Antibody substitutions against a HicB antitoxin

The target is a Streptomyces HicB family antitoxin from a type II toxin-antitoxin system: MTIKVSAVVSHESPWWVARCVEAEVSSQGTSEQEALENLKDAVEAYLKAEPILTLDEPPRLEEIEVGS

The starting antibody Fv, numbered sequentially along each chain, is: VH: EVQLQQSGTVLARPGTSVKMSCKASGYTFTNYYIHWVKQRPGQGLEWIGSIYPRNGKTNYKQKFKGKAKLTAVTSASTAYMEVNSLTNEDSAVYYCTRAFFTSFFDYWGQGTLVTVSA VL: DIQMTQTTSSLSASLGDRVTIGCRASQDISDYLNWYQQKPDGAVRLLIYYADELDSGVPSRFSGSGSGTHFSLTISNLEQEDIGTYFCHQSLKRPRTFGSGTKLEIK

Here is the predicted structure of the unmutated complex.
Amino acid sequence: MTIKVSAVVSHESPWWVARCVEAEVSSQGTSEQEALENLKDAVEAYLKAEPILTLDEPPRLEEIEVGS
Amino acid sequence: EVQLQQSGTVLARPGTSVKMSCKASGYTFTNYYIHWVKQRPGQGLEWIGSIYPRNGKTNYKQKFKGKAKLTAVTSASTAYMEVNSLTNEDSAVYYCTRAFFTSFFDYWGQGTLVTVSA
Amino acid sequence: DIQMTQTTSSLSASLGDRVTIGCRASQDISDYLNWYQQKPDGAVRLLIYYADELDSGVPSRFSGSGSGTHFSLTISNLEQEDIGTYFCHQSLKRPRTFGSGTKLEIK
Repeated sequence: MTIKVSAVVSHESPWWVARCVEAEVSSQGTSEQEALENLKDAVEAYLKAEPILTLDEPPRLEEIEVGS
Repeated sequence: EVQLQQSGTVLARPGTSVKMSCKASGYTFTNYYIHWVKQRPGQGLEWIGSIYPRNGKTNYKQKFKGKAKLTAVTSASTAYMEVNSLTNEDSAVYYCTRAFFTSFFDYWGQGTLVTVSA
Repeated sequence: DIQMTQTTSSLSASLGDRVTIGCRASQDISDYLNWYQQKPDGAVRLLIYYADELDSGVPSRFSGSGSGTHFSLTISNLEQEDIGTYFCHQSLKRPRTFGSGTKLEIK
């Protein structure tokens, strides 16, 4: 069984950073692809180690306007 | 082998409560949500709510808040659902099923038939 | 709430036929669409998850397709054991919702 998790990717030069929303796990790499592959490995390890998962639906990315 | 074994048929009178069980085996009970689904005779499937046994957190469909109560006893690997103030509308088969946090329902119990009659 | 619509409530087909069961979501659910089979005795089984992923132990004659709002389940080479009711299910948002089901009978 394969499950989907959500990742937010940002370019934080010289690194690409990938953050899993569901597991609060992050990884980085020198490319977006590398960051995501490292994240996959980290999430898989987290899920094997008795994770604390409080979400029962996938998270959503939304944009909101704020003042400054 | 993953199994969800549900308690037997209940015949109940209107206005009473019923508490049914869902005993899990073959997996780590605290790693999976237990969801409950209602099916009235000849009808489709309706989601009631979920419980995460590790911490007891619940989510309910709005119409079932205050009507159904989900609990779990981790030492017994058993989830429970109590339905109160029974009416004819509560006559149904109730399934428990499991999901790995946000996922689909991969294993189902055999169902518990509840019949409410005057 | 996201409504799931299965327009066909019952379907009659012959052994060896290819049948397709449709499901429509009232809003975009990406591929968070799953299919279940309910046998006549009430037993429920997962067939397809994430629109097109076949669950372990499910015969390869079952397949799923679609994304967004339109989905289908296809059964090739229909067999006697395929009798039952097929439900689609969206797992994107609470409350989780099901289609009304399509009952499959063998003539």

Every structure here is computed, and every binding outcome is inferred from those models rather than measured.

1. What happens with heavy T102M/S103Q and light Y32F? Heavy Thr102, in CDR-H3, lies along target residues Leu55 to Pro58, heavy Ser103 grazes target Ile3, and light Tyr32 rests against target Pro58. Computed binding goes down sharply, and the starting design remains the parent sequence. The model cannot place this variant reliably, leaving the cause open.

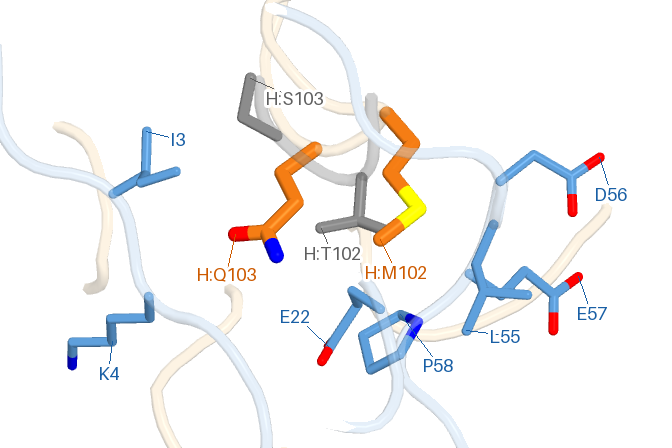
Heavy T102M/S103Q is shown with old side chains in gray, new ones in orange, and target residues, including Ile3 and Leu55 to Pro58, in blue. The close-ups each come from a single predicted structure, whose polar contacts are dashed; the discussion ignores those that don't recur across predictions.

2. What about heavy F101M/T102Y, where Phe101 touches target Ile3, Val5, Glu22 and Leu53, and Thr102 follows target Leu55 to Pro58? Predicted binding is improved, and this becomes the parent sequence. Heavy Met101 keeps only target Glu22 and Leu53, but heavy Tyr102 extends its reach to target Pro59 and hydrogen-bonds to target Glu22. A broad ring with a hydroxyl tip plausibly suits this site, although neither substitution is tested alone.

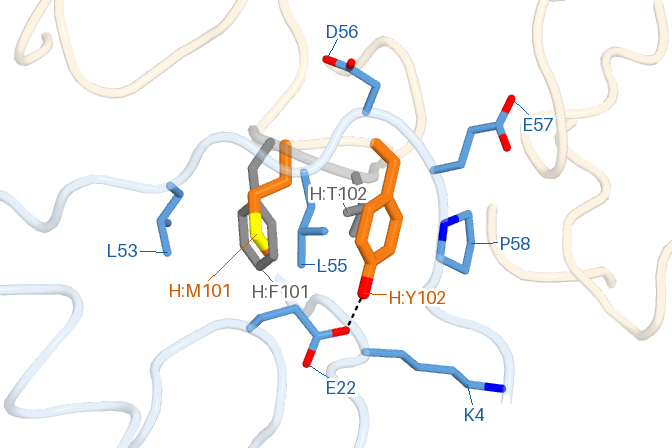
Heavy F101M/T102Y appears with target Glu22, Leu53 and Leu55 to Pro58.

3. How does heavy R54K/Y102T fare, given that Arg54, in CDR-H2, hydrogen-bonds to the target's Pro51 backbone and Tyr102 links target Glu22 with Leu55 to Pro59? The pair is predicted to be severely damaging and is dropped. No dependable complex emerges, though threonine is probably too short to span what tyrosine does.

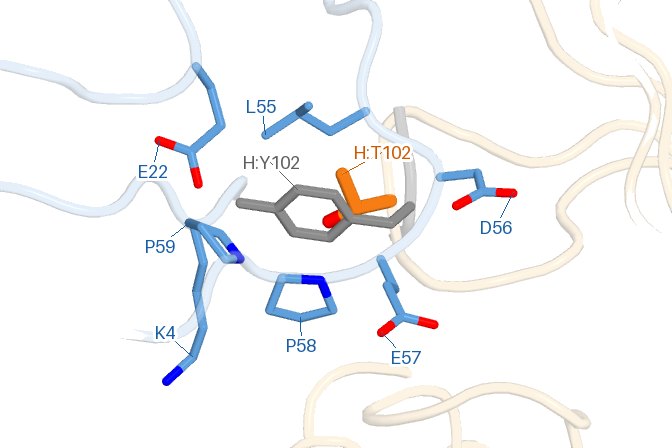
Heavy Y102T is drawn with target Glu22 and Leu55 to Pro59.

4. What follows from heavy Y32R/Y33R/R54K? In CDR-H1, Tyr32 brushes target Met1 and Tyr33 hydrogen-bonds to target Asp56 and the Thr54 backbone, while heavy Arg54 bonds to the target's Pro51 backbone. Predicted binding is reduced, so the parent sequence stays. The variant's placement is too uncertain to reveal why.

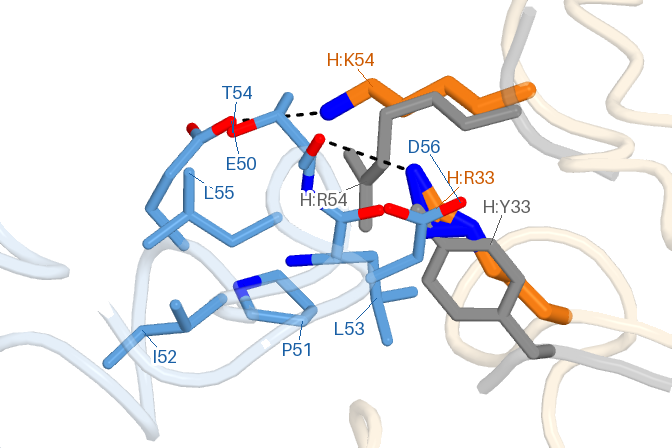
Heavy Y33R/R54K is shown with target Glu50 to Asp56.

5. Which way does heavy S103K/D106W move things, when Ser103 skims target Ile3 and Asp106 sits against target Met1? Computed binding goes down, and neither substitution is kept. Heavy Lys103 gains a hydrogen bond to the target's Lys4 backbone and heavy Trp106 covers target Met1 and Ile3, yet heavy Tyr102 loses packing with target Glu22 and Pro59. The added bulk may shift CDR-H3 out of a better fit.

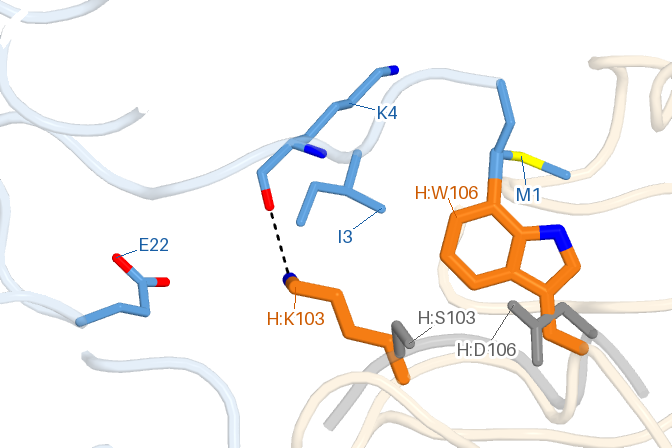
Heavy S103K/D106W appears with target Met1, Ile3, Lys4 and Glu22.

6. And heavy Y33R/R54K/Y102S? The original residues hydrogen-bond to the target at Thr54 and Asp56, at Pro51, and at Glu22, respectively. Predicted binding is greatly reduced, and the parent sequence stands. Without a trustworthy arrangement to inspect, we can only suspect that too many attachments change at once.

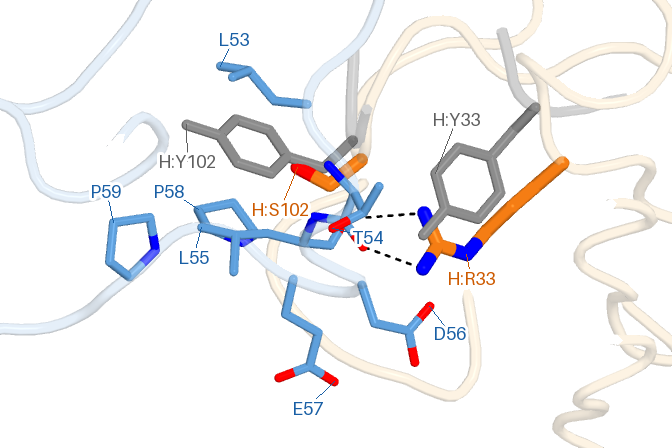
Heavy Y33R/Y102S is drawn with target Leu53 to Pro59.

7. What should we expect from heavy F100L/M101I with light R94L? Heavy Phe100 contacts target Ile3, Leu47 and Leu53, heavy Met101 meets target Glu22 and Leu53, and light Arg94, in CDR-L3, forms a salt bridge with target Glu57. The combination is predicted to be advantageous and is carried forward. Heavy Leu100 settles against target Met1 and Ile3, and heavy Ile101 against target Leu53. Light Leu94 gives up the salt bridge but keeps a backbone hydrogen bond to target Glu57. Branched aliphatic side chains may fit the target's nonpolar patch better, but their share of the gain is unknown.

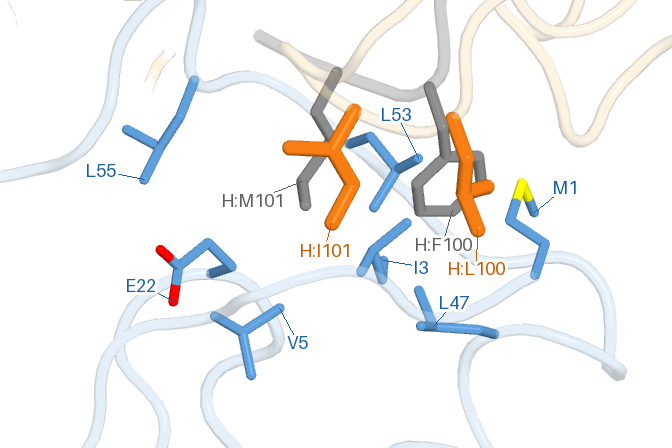
Heavy F100L/M101I is shown with target Met1, Ile3, Leu47 and Leu53.

8. How does the interface respond to heavy N31A/Y33K/Y52V, whose original residues hydrogen-bond to the target backbone at Leu47, Leu53 and Pro51, respectively? Computed binding goes up, giving a new parent sequence. Heavy Lys33 forms a salt bridge with target Asp56 and bonds to the target backbone at Thr54 and Leu55. Heavy Ala31 and Thr28 meet target Glu50, while heavy Val52 only grazes target Ile52 and heavy Arg54 disengages. The new charge pairing and Glu50 contacts plausibly outweigh what CDR-H2 surrenders.

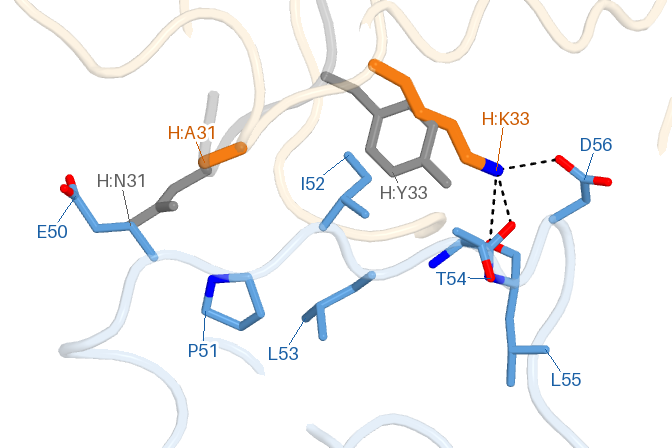
Heavy N31A/Y33K appears with target Glu50 to Asp56.

9. What comes of heavy L100S/Y102W with light S91D? Heavy Leu100 covers target Met1 and Ile3, heavy Tyr102 bonds to target Glu22, and light Ser91 brushes target Pro58. This set is predicted to be strongly damaging and is discarded. Heavy Ser100 scarcely reaches target Ile3, heavy Trp102 lacks the hydrogen bond, and light Asp91 remains peripheral. Lost nonpolar contact, the missing bond and the release of target Glu50 may all contribute.

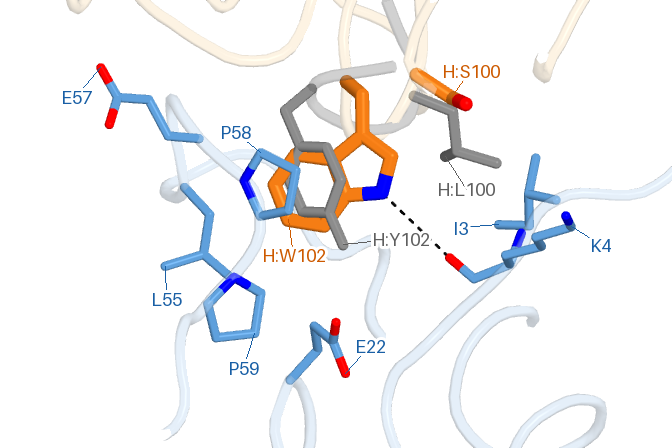
Heavy L100S/Y102W is drawn with target Ile3, Glu22, Leu55 and Pro58.

10. Where do heavy T30I/N59V and light Y32F lead? Heavy Thr30 skims target Ile52, heavy Asn59 hydrogen-bonds to target Asp56, and light Tyr32 leans on target Pro58. Computed binding goes down steeply, leaving the parent sequence in place. Light Phe32 preserves its contact and heavy Ile30 stays marginal, but valine's side chain cannot replace the asparagine hydrogen bond. That loss is a likely contributor, alongside a broken bond between heavy Thr28 and target Glu50.

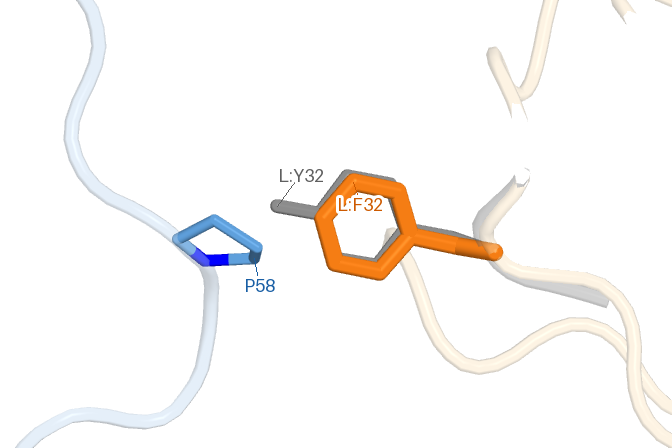
Light Y32F is shown with target Pro58.

11. What if we make heavy Y32R/Y102F and light Y49T? Heavy Tyr32 grazes target Ile52, heavy Tyr102 bonds to target Glu22, and light Tyr49, in the framework, bonds to the target's Thr2 backbone. Predicted binding is much reduced, and the variant is set aside. Heavy Arg32 and light Thr49 make no lasting contact. Heavy Phe102 still lines target Leu55 to Pro59 but loses Glu22, suggesting, without isolating, a role for the hydroxyl.

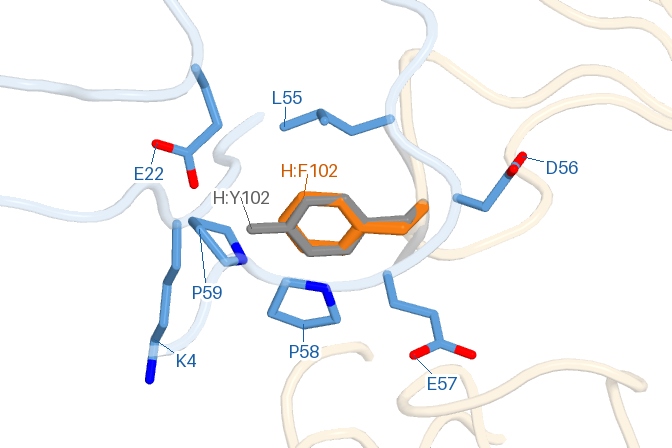
Heavy Y102F appears with target Glu22 and Leu55 to Pro59.

12. How does heavy L100F/Y102T compare, restoring starting residues where Leu100 meets target Met1 and Ile3, and Tyr102 meets target Glu22 and Leu55 to Pro59? The reversion is predicted to be highly damaging and is not adopted. Heavy Phe100 trades target Met1 for Leu47, while heavy Thr102 loses target Glu22 and Pro59. CDR-H1 also loses contacts, so the cost may spread beyond CDR-H3.

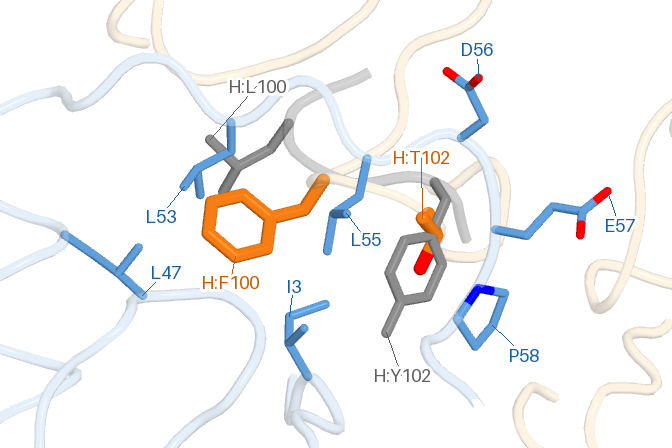
Heavy L100F/Y102T is drawn with target Ile3, Leu47 and Leu55 to Pro58.

13. What do heavy R54G and light Y49N do, when heavy Arg54 has no persistent partner on the target and light Tyr49 bonds to the target's Thr2 backbone? Predicted binding is improved, and both enter the parent sequence. Neither new residue consistently reaches the target, so the contacts do not explain the gain.

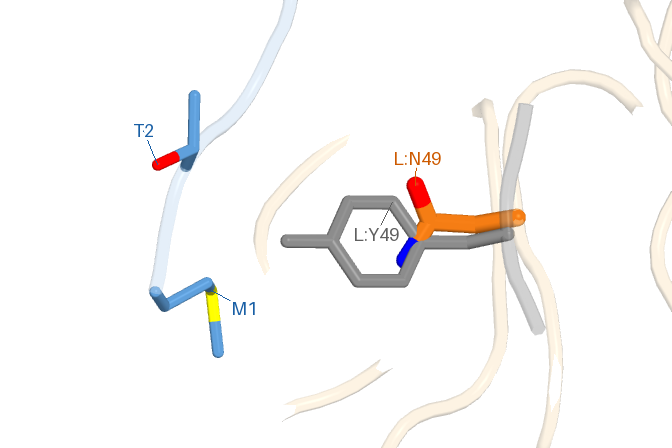
Light Y49N is shown with target Met1 and Thr2.

14. What is the effect of heavy Y32E/Y102H, where Tyr32 brushes target Met1 and Ile52, and Tyr102 joins target Glu22 to Leu55 through Pro59? Computed binding goes far down, and the parent sequence is retained. Heavy His102 keeps the hydrogen bond to target Glu22 but loses Asp56 and Pro59, suggesting that the bond alone is insufficient. Heavy Glu32 hardly engages, though its charge might explain why CDR-H1 releases target Glu50.

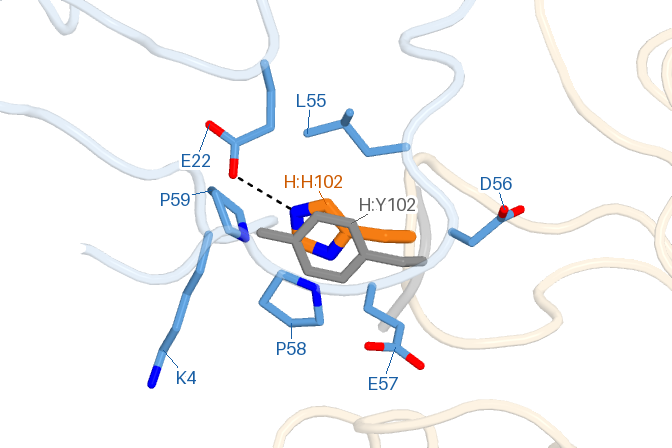
Heavy Y102H appears with target Glu22 and Leu55 to Pro59.

15. How about heavy K33A/Y102F with light K93T? Heavy Lys33 pairs with target Asp56, heavy Tyr102 bonds to target Glu22, and light Lys93 lies against target Glu57. Predicted binding is sharply reduced, and these substitutions are left behind. No reliable complex is modelled, but removing both the heavy lysine's charge and the tyrosine's hydroxyl is a plausible cause.

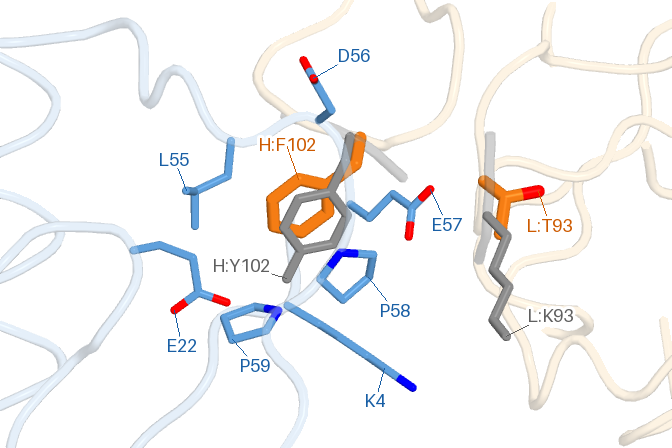
Heavy Y102F and light K93T are drawn with target Glu22 and Leu55 to Pro59.

The best design carries heavy N31A/Y33K/Y52V/R54G/F100L/F101I/T102Y and light Y49N/R94L, and its predicted binding is greatly improved over the start: VH: EVQLQQSGTVLARPGTSVKMSCKASGYTFTAYKIHWVKQRPGQGLEWIGSIVPGNGKTNYKQKFKGKAKLTAVTSASTAYMEVNSLTNEDSAVYYCTRALIYSFFDYWGQGTLVTVSA VL: DIQMTQTTSSLSASLGDRVTIGCRASQDISDYLNWYQQKPDGAVRLLINYADELDSGVPSRFSGSGSGTHFSLTISNLEQEDIGTYFCHQSLKLPRTFGSGTKLEIK

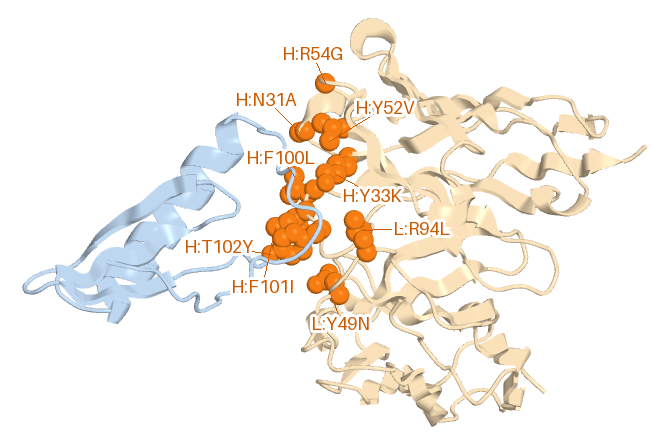
The whole final complex shows the target in pale blue and the antibody in pale orange, with side chains that differ from the start as orange spheres.

What, then, does this target want? The predictions favor tyrosine at heavy 102, its ring along target Leu55 to Pro59 and its hydroxyl at target Glu22. They favor branched nonpolar side chains at heavy 100 and 101 against target Met1, Ile3 and Leu53, and lysine at heavy 33 with asparagine at heavy 59 to engage target Asp56. Heavy Thr28 and a small Ala31 accommodate target Glu50. In support, light Asp31 and Tyr50 hold target Lys4, while light Tyr32 and Leu92 flank target Pro58.

The predictions argue against replacing heavy Tyr102, even with another aromatic residue, placing serine at heavy 100, enlarging heavy 103 and 106 together, charging heavy 32, or removing the polar partners of target Asp56. Because the substitutions always come in groups, each preference for a single position remains an inference.